Client: What is the starting design, and how does it sit on its target?

The target, a reductase C-terminal domain-containing protein from Actinomycetes: MEYVGFVKPGGYDQVVFRGDVAAREFIAFWLKDDRVLAGMNVNIWDVIEPIEELIRARTPVDPRALADPDQPLDHLPR

The starting 85-residue minibinder: ELRIFRFRSGKRIKVYEKSGDAFAFVKHLVEMLEHLVENDPENKESIKILIEVLMPMAEKLAKKNPKFKEFLEEVKELLKKVESQ

The predicted pose of the binder on its target:
């Protein structure tokens, strides 16, 4: 398990789950105004860099695309 | 393999890797999850699974270092709280 970024307990308005939560293979994202603040990857590897880029970009993402494991994290539609 | 979670210092991203303290990380994690349990009941099942993923890590940490026993008890309390909703 890894955690990237930072969010205060009241500092987000949405959590998005990407992947298979029941199989314990997923990423959880904390969002504010469709912007990614933090991510936690569980049994999914080599995703730290794309998650950091999402946080640094500070641009809105489509939460449905973020939740879709078939959408590459480094090429999310806008 | 058990991984004690580390944060990476991103360029201007606040991460716990700079604080370097695994205890500070687990305290932050409990606060964040507690807020999630209290304020996002529509995601109850996913939140429950997220807490359950942390339980083995909390158990191993508490076995190796008594200062993490409080973290283990807090994770257990969060699981009971989410199950009671």
């Amino acid at each position: 398990m890894e955690y990237v970024g930072f969010v205060k307990p009241g500092g987000y308005d949405q959590v998005v789950f990407r992947g298979d939560v029941a199989a314990r293979e997923f990423i959880a994202f904390w969002l504010k105004d469709d912007r990614v603040l933090a991510g936690m990857n569980v049994n999914i590897w080599d995703v730290i860099e794309p998650i950091e880029e999402l946080i640094r970009a500070r641009t809105p993402v489509d939460p449905r695309a973020l939740a879709d494991p078939d959408q590459p994290l480094d090429h999310l539609p806008r | 393999e058990l991984r004690i979670f580390r944060f990476r210092s991103g360029k201007r991203i606040k991460v716990y890797e700079k604080s370097g303290d695994a205890f500070a990380f687990v305290k932050h994690l409990v606060e964040m999850l507690e807020h999630l349990v209290e304020n996002d009941p529509e995601n109850k099942e996913s939140i429950k699974i997220l807490i359950e993923v942390l339980m083995p890590m909390a158990e191993k940490l508490a076995k190796k270092n008594p200062k993490f026993k409080e973290f283990l008890e807090e994770v257990k309390e969060l699981l009971k709280k989410v199950e009671s909703q």

Consultant: Structures and outcomes here are computed predictions, not laboratory measurements. The binder's first strand lies beside target Met1 and Tyr3. Its first helix covers target Tyr3, Val7, Tyr12 and Trp30. Its second helix rests on target Phe17, Phe26, Met40 and Val42, and binder Glu52 forms a salt bridge with target Arg24.

Client: The first candidate carries the binder mutations p.Phe5Ile, p.Leu50Gln and p.Met57Asn. How does it fare?

Consultant: Predicted binding is greatly reduced. No reliable pose emerges, so any explanation is tentative. Leu50 lies against target Phe26, Trp30 and Met40, and Met57 against target Met1; polar amides plausibly suit those greasy surfaces poorly.

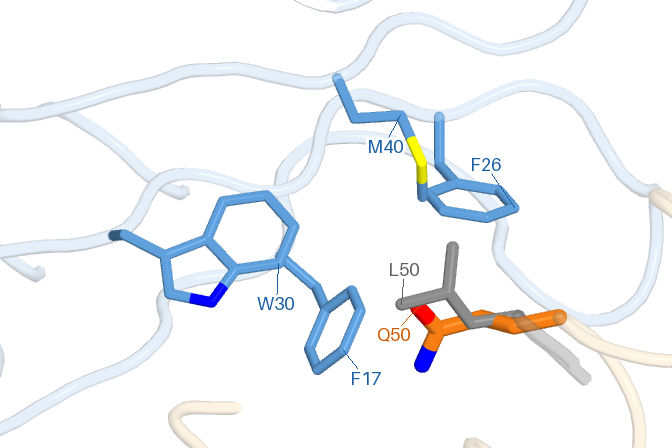
Binder p.Leu50Gln near target Phe17, Phe26, Trp30 and Met40, with the old side chain gray, the new one orange and target residues blue. Dashes in these pictures mark polar contacts in a single prediction; the discussion ignores those that don't recur across predictions.

Client: What about p.Arg3Tyr with p.Leu36Met?

Consultant: A predicted gain, making this the incumbent. Arg3 has no consistent contact, whereas binder Tyr3 meets the rings of target Tyr3 and Phe6, and its backbone hydrogen-bonds to target Gly5. Met36 trades target Tyr12 for Trp30. Either mutation could be responsible.

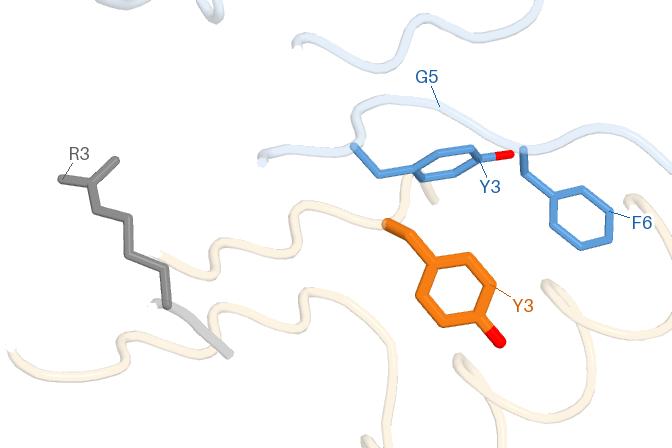
Binder p.Arg3Tyr near target Tyr3, Gly5 and Phe6, with the old binder overlaid on the new pose.

Client: And p.Leu2Tyr with p.Leu29Pro?

Consultant: Predicted affinity decreases sharply. Binder residue 2 leaves target Gly5 for Val4 and a hydrogen bond to target Glu52. Residue 29 hardly reaches the target either way, but proline lacks a backbone NH and may disrupt the first helix.

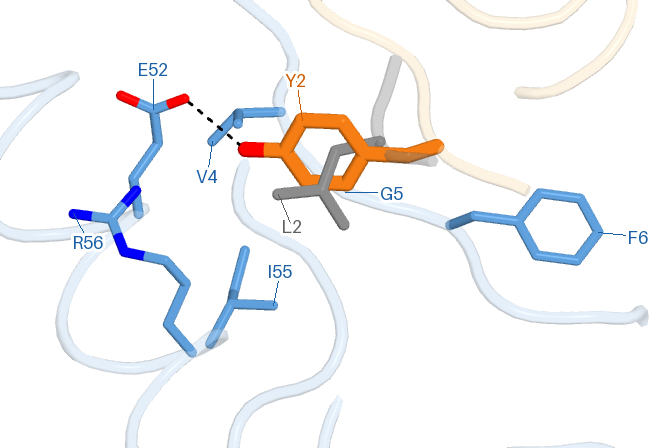
Binder p.Leu2Tyr near target Val4, Gly5 and Glu52.

Client: Next, p.Leu29Ile and p.Ile49Leu?

Consultant: They are expected to hurt. Ile29 reaches target Met40, but binder Leu50 loses it. In the second helix, Leu49 keeps target Val21 and exchanges Arg24 for Ala22, perhaps a poorer fit.

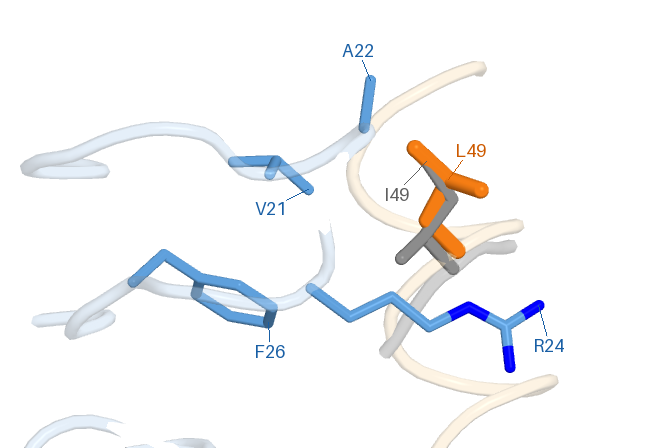
Binder p.Ile49Leu near target Val21, Ala22 and Arg24.

Client: What of p.Arg6Lys with p.Ile49Phe?

Consultant: Again a predicted loss. Lys6 preserves the strand's salt bridge to target Glu2, while Phe49, like leucine, shifts from target Arg24 to Ala22. That suggests isoleucine's shape suits this spot, though neither replacement comes alone.

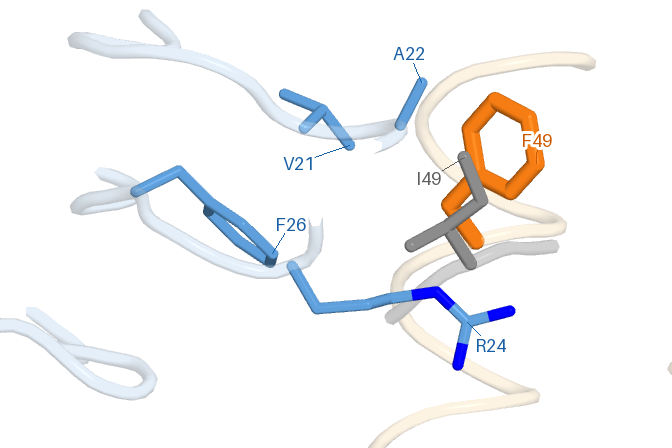
Binder p.Ile49Phe near target Val21, Ala22 and Arg24.

Client: How do p.Phe7Trp and p.Met36Phe do?

Consultant: Predicted binding is essentially unchanged, so the incumbent stays. Trp7 keeps the hydrogen bond to target Met1, which uses only backbone atoms. Phe36 adds target Phe17 to Val15 and Trp30, without evident benefit.

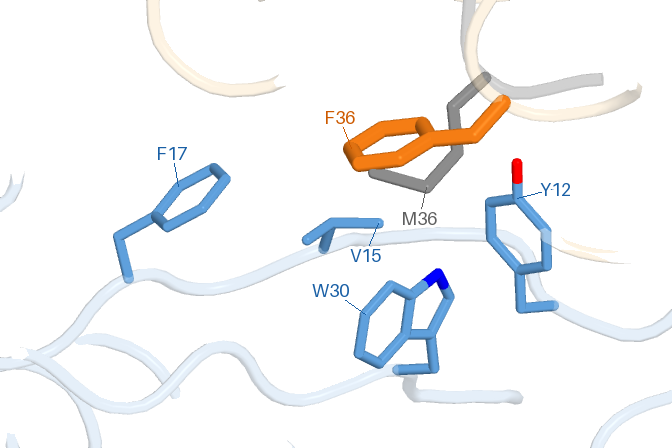
Binder p.Met36Phe near target Val15, Phe17 and Trp30.

Client: And p.Met32Ile with p.Met36Tyr?

Consultant: This pair is expected to reduce affinity. Ile32 retains target Val7 and Trp30, but Tyr36 leaves Trp30 for target Tyr12. The hydroxyl may fit awkwardly, or isoleucine's branching near the backbone may suit the helix less.

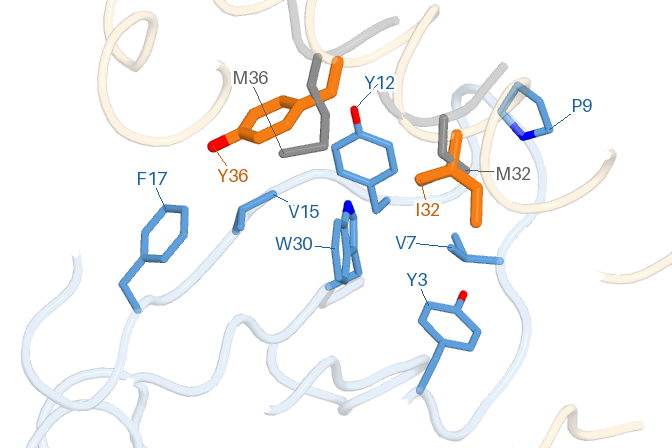
Binder p.Met32Ile and p.Met36Tyr near target Val7, Tyr12, Val15 and Trp30.

Client: What happens with p.Met32Trp and p.Glu52Gly?

Consultant: A large predicted loss. Trp32 adds target Tyr3 and Ala38 and hydrogen-bonds to the Val7 backbone, yet binder Tyr3 loses its aromatic partners, possibly through crowding. Gly52 gives up the salt bridge to target Arg24 and may loosen its helix.

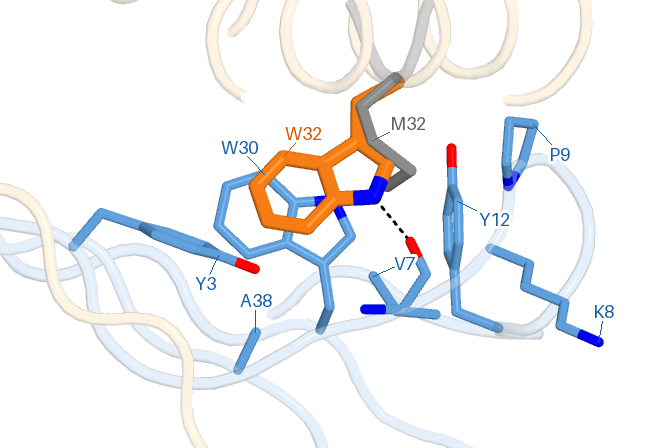
Binder p.Met32Trp near target Tyr3, Val7, Trp30 and Ala38.

Client: What about p.Phe25Ile with p.Leu54Met?

Consultant: Predicted affinity holds about level, and neither is kept. Met54 touches target Met1 as leucine does. Ile25 loses target Tyr3, which binder His28 and Leu29 now lean against, so the ring at 25 seems dispensable.

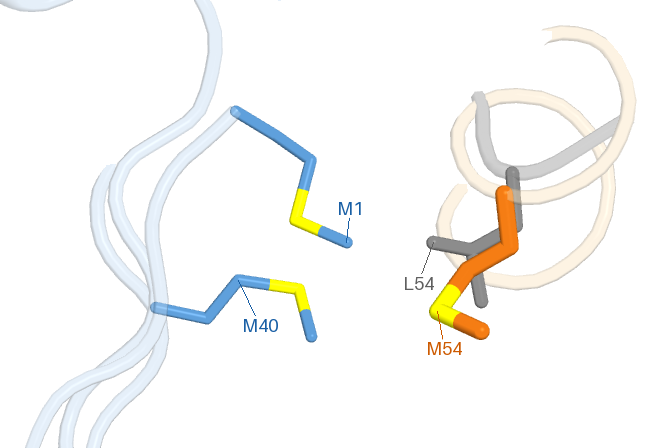
Binder p.Leu54Met near target Met1 and Met40.

Client: Then p.Phe5Leu, p.Phe25Gln and p.Met32Leu?

Consultant: These are expected to enhance affinity, and all enter the incumbent. Leu32 adds target Tyr12 to Val7 and Trp30, plausibly filling that hydrophobic patch well. Leu5 loses target Met1 but keeps its backbone bond to target Tyr3, Gln25 makes no lasting contact, and binder Ile4 and Arg6 gain target Ile48. The credit cannot be divided.

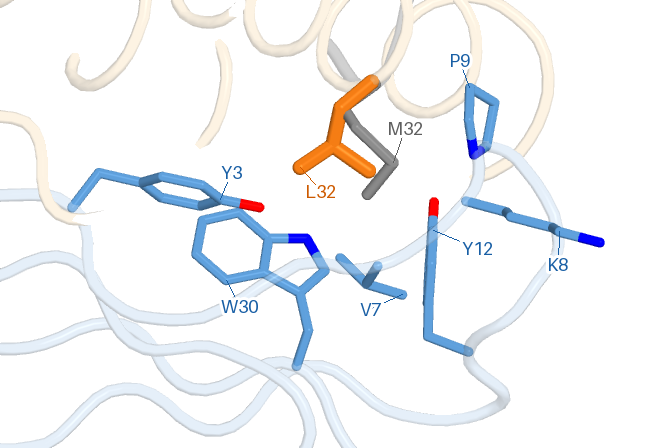
Binder p.Met32Leu near target Val7, Tyr12 and Trp30.

Client: How about p.His28Asp, p.Glu52Arg and p.Val53Met?

Consultant: Predicted binding is reduced. Asp28 loses histidine's hydrogen bond to target Tyr3. Arg52 puts a positive charge beside target Arg24, probably turning attraction into repulsion. Met53 keeps target Val42 but swaps Met1 for Arg24.

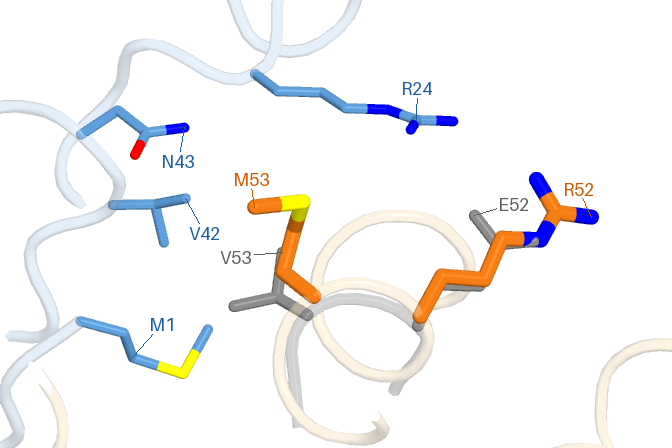
Binder p.Val53Met and p.Glu52Arg near target Met1, Arg24 and Val42.

Client: And p.Glu1Arg with p.Leu2Phe?

Consultant: Predicted affinity increases, giving a new incumbent. Arg1 lies against target Phe6, which glutamate only grazes. Phe2 keeps leucine's contacts with target Gly5, Ile55 and Arg56 and adds Val4 and Glu52. Its broad ring may better span the space between the target's strand and helix.

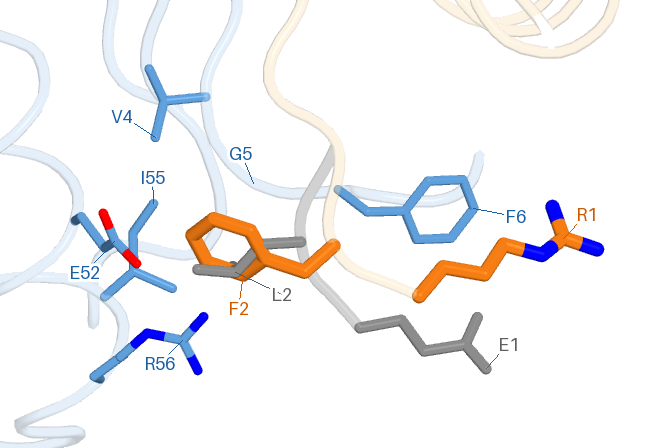
Binder p.Leu2Phe and p.Glu1Arg near target Val4, Gly5, Phe6, Glu52, Ile55 and Arg56.

Client: What do p.Tyr3Ala, p.Glu31Tyr and p.Val53Met do?

Consultant: They are expected to hurt. Ala3 keeps the backbone bond to target Gly5 but cannot reach target Tyr3 or Phe6. Residue 31 still only brushes target Pro9, and Met53 again leaves target Met1. Either the missing ring or the longer side chain at 53 could matter.

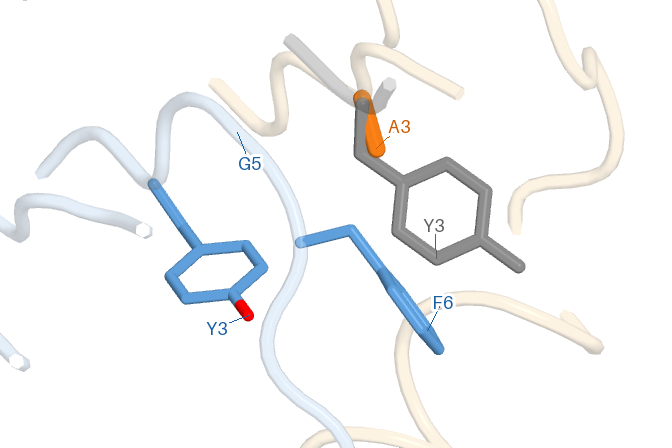
Binder p.Tyr3Ala near target Tyr3, Gly5 and Phe6.

Client: Next, p.Phe2Glu and p.Leu32Phe?

Consultant: Predicted binding falls steeply. Glu2 holds none of phenylalanine's contacts, and its charge probably suits the area around target Ile55 and Glu52 poorly. Phe32 loses target Val7 and Tyr12 and meets target Tyr3, as tryptophan does, again hinting at excess bulk.

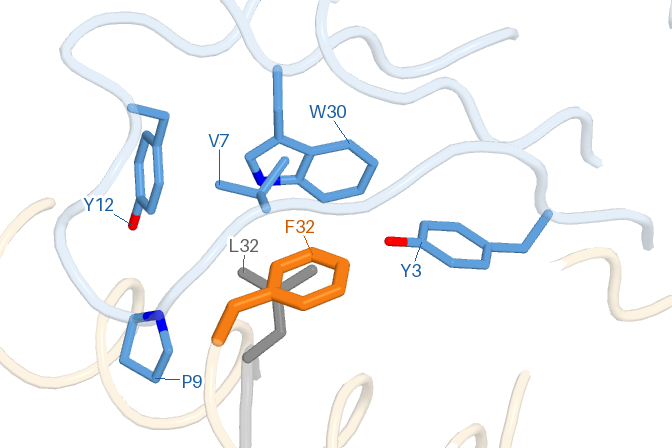
Binder p.Leu32Phe near target Tyr3, Val7, Tyr12 and Trp30.

Client: What of p.Phe2Leu, p.Tyr3Ser and p.Glu52Asn?

Consultant: The trio is expected to reduce affinity. Leu2 lets go of target Val4 and Gly5, Ser3 retains only its backbone bond, and neutral Asn52 cannot form the salt bridge to target Arg24. Each may contribute.

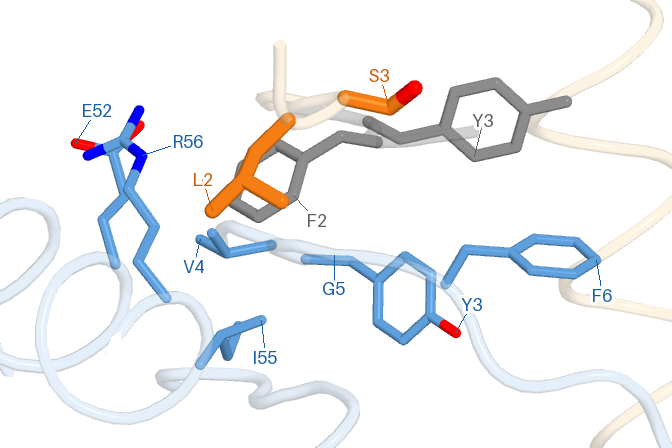
Binder p.Phe2Leu and p.Tyr3Ser near target Tyr3, Val4, Gly5 and Phe6.

Client: And p.Arg1Glu with p.Tyr3Arg?

Consultant: A predicted loss. With these starting residues restored, Glu1 loses target Phe6, while Arg3 touches Phe6 but misses target Tyr3. Binder Phe2 also slips from target Val4 and Gly5, suggesting that these neighbors hold one another in place.

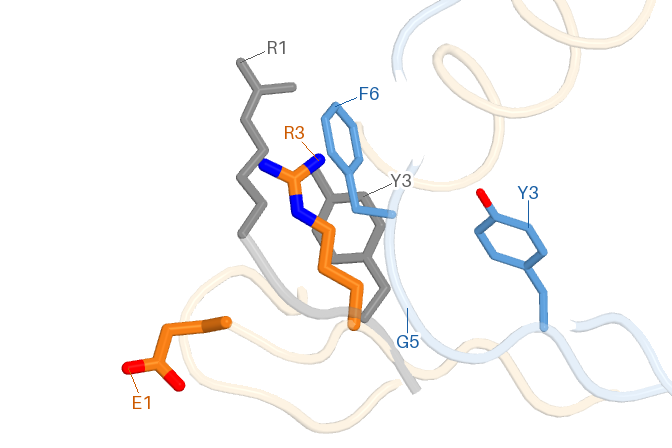
Binder p.Tyr3Arg and p.Arg1Glu near target Tyr3, Gly5 and Phe6.

Client: How do p.Phe2Tyr, p.Tyr3Gln and p.Leu32Arg fare?

Consultant: Predicted affinity decreases greatly. Tyr2 retains only target Ile55, and Gln3 only its backbone bond. Arg32 hydrogen-bonds to target Tyr3 while binder His28 loses that bond, and placing a charge beside target Val7 and Trp30 is probably costly.

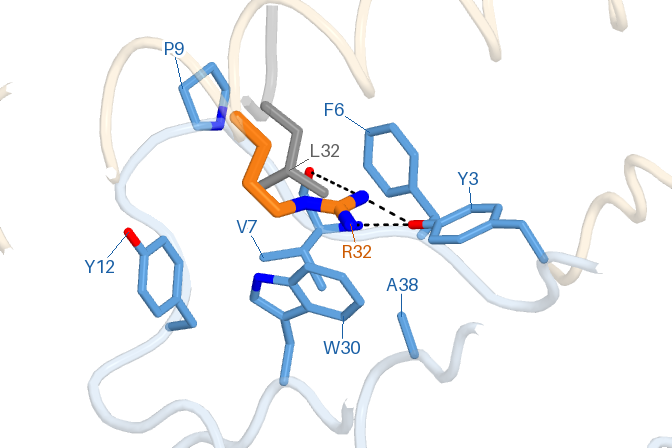
Binder p.Leu32Arg near target Tyr3, Val7, Tyr12 and Trp30.

Client: What about p.Lys27Arg, p.Ser46Gln and p.Val53Ile?

Consultant: No real change is predicted, and the incumbent stands. Residue 27 stays clear of the target. Gln46 adds target Val21, and Ile53 adds target Phe26 while, unlike methionine, keeping Met1. The added contacts bring no evident reward.

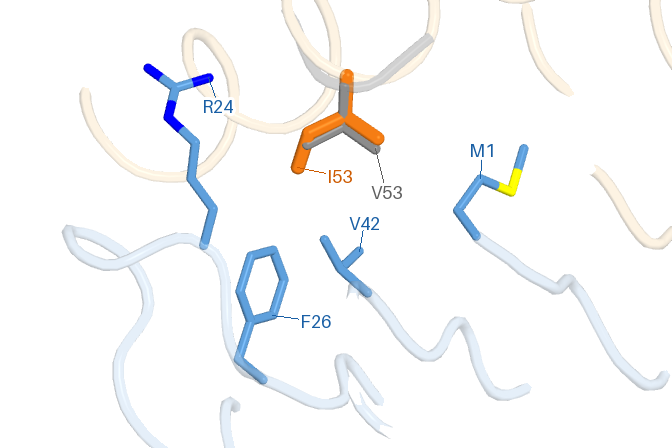
Binder p.Val53Ile near target Met1, Phe26 and Val42.

Client: And p.Tyr3Thr, p.Leu5Ile and p.His28Val?

Consultant: Predicted binding is reduced. Thr3 loses the aromatic contacts, and Val28 cannot hydrogen-bond to target Tyr3. Ile5 keeps its backbone bond and touches that tyrosine, apparently without compensating.

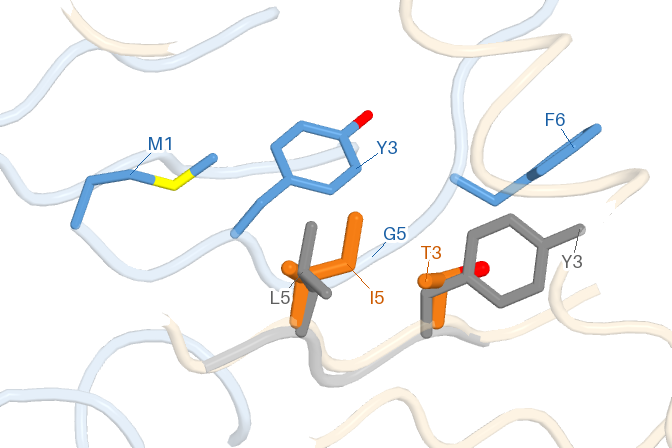
Binder p.Tyr3Thr and p.Leu5Ile near target Tyr3, Gly5 and Phe6.

Client: Which design comes out best?

Consultant: The incumbent carrying p.Glu1Arg, p.Leu2Phe, p.Arg3Tyr, p.Phe5Leu, p.Phe25Gln, p.Met32Leu and p.Leu36Met. Its predicted binding is greatly improved over the start, with a confidently modelled interface.

Its sequence: RFYILRFRSGKRIKVYEKSGDAFAQVKHLVELLEHMVENDPENKESIKILIEVLMPMAEKLAKKNPKFKEFLEEVKELLKKVESQ

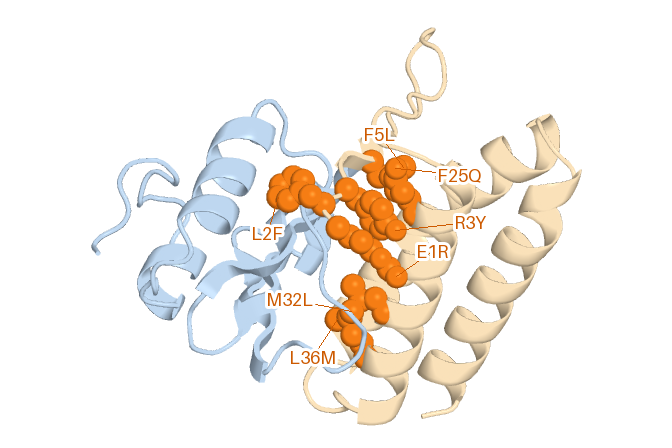
The final complex, with the target pale blue, the binder pale orange and side chains that differ from the start as orange spheres.

Client: So what does this target want from a binder?

Consultant: The predictions favor a strand paired with the target's backbone at Met1, Tyr3 and Gly5, with a positive residue at binder position 6 facing target Glu2. Ahead of it, they favor Phe2 against target Val4 and Ile55, Tyr3 against target Tyr3 and Phe6, and Arg1 beside that same Phe6.

In the binder's first helix, they favor His28 hydrogen-bonding to target Tyr3, Leu32 among target Val7, Tyr12 and Trp30, and methionine or phenylalanine at 36. In the second, they favor Ile49, valine or isoleucine at 53, hydrophobic residues at 50 and 57, and an acid at 52 facing target Arg24.

Since the mutations come in groups, each preference is an inference. The predictions argue against proline in the first helix, large rings or charge at binder position 32, polar groups at 2 or 50, removing the ring at 3, and giving up the salt bridge to target Arg24.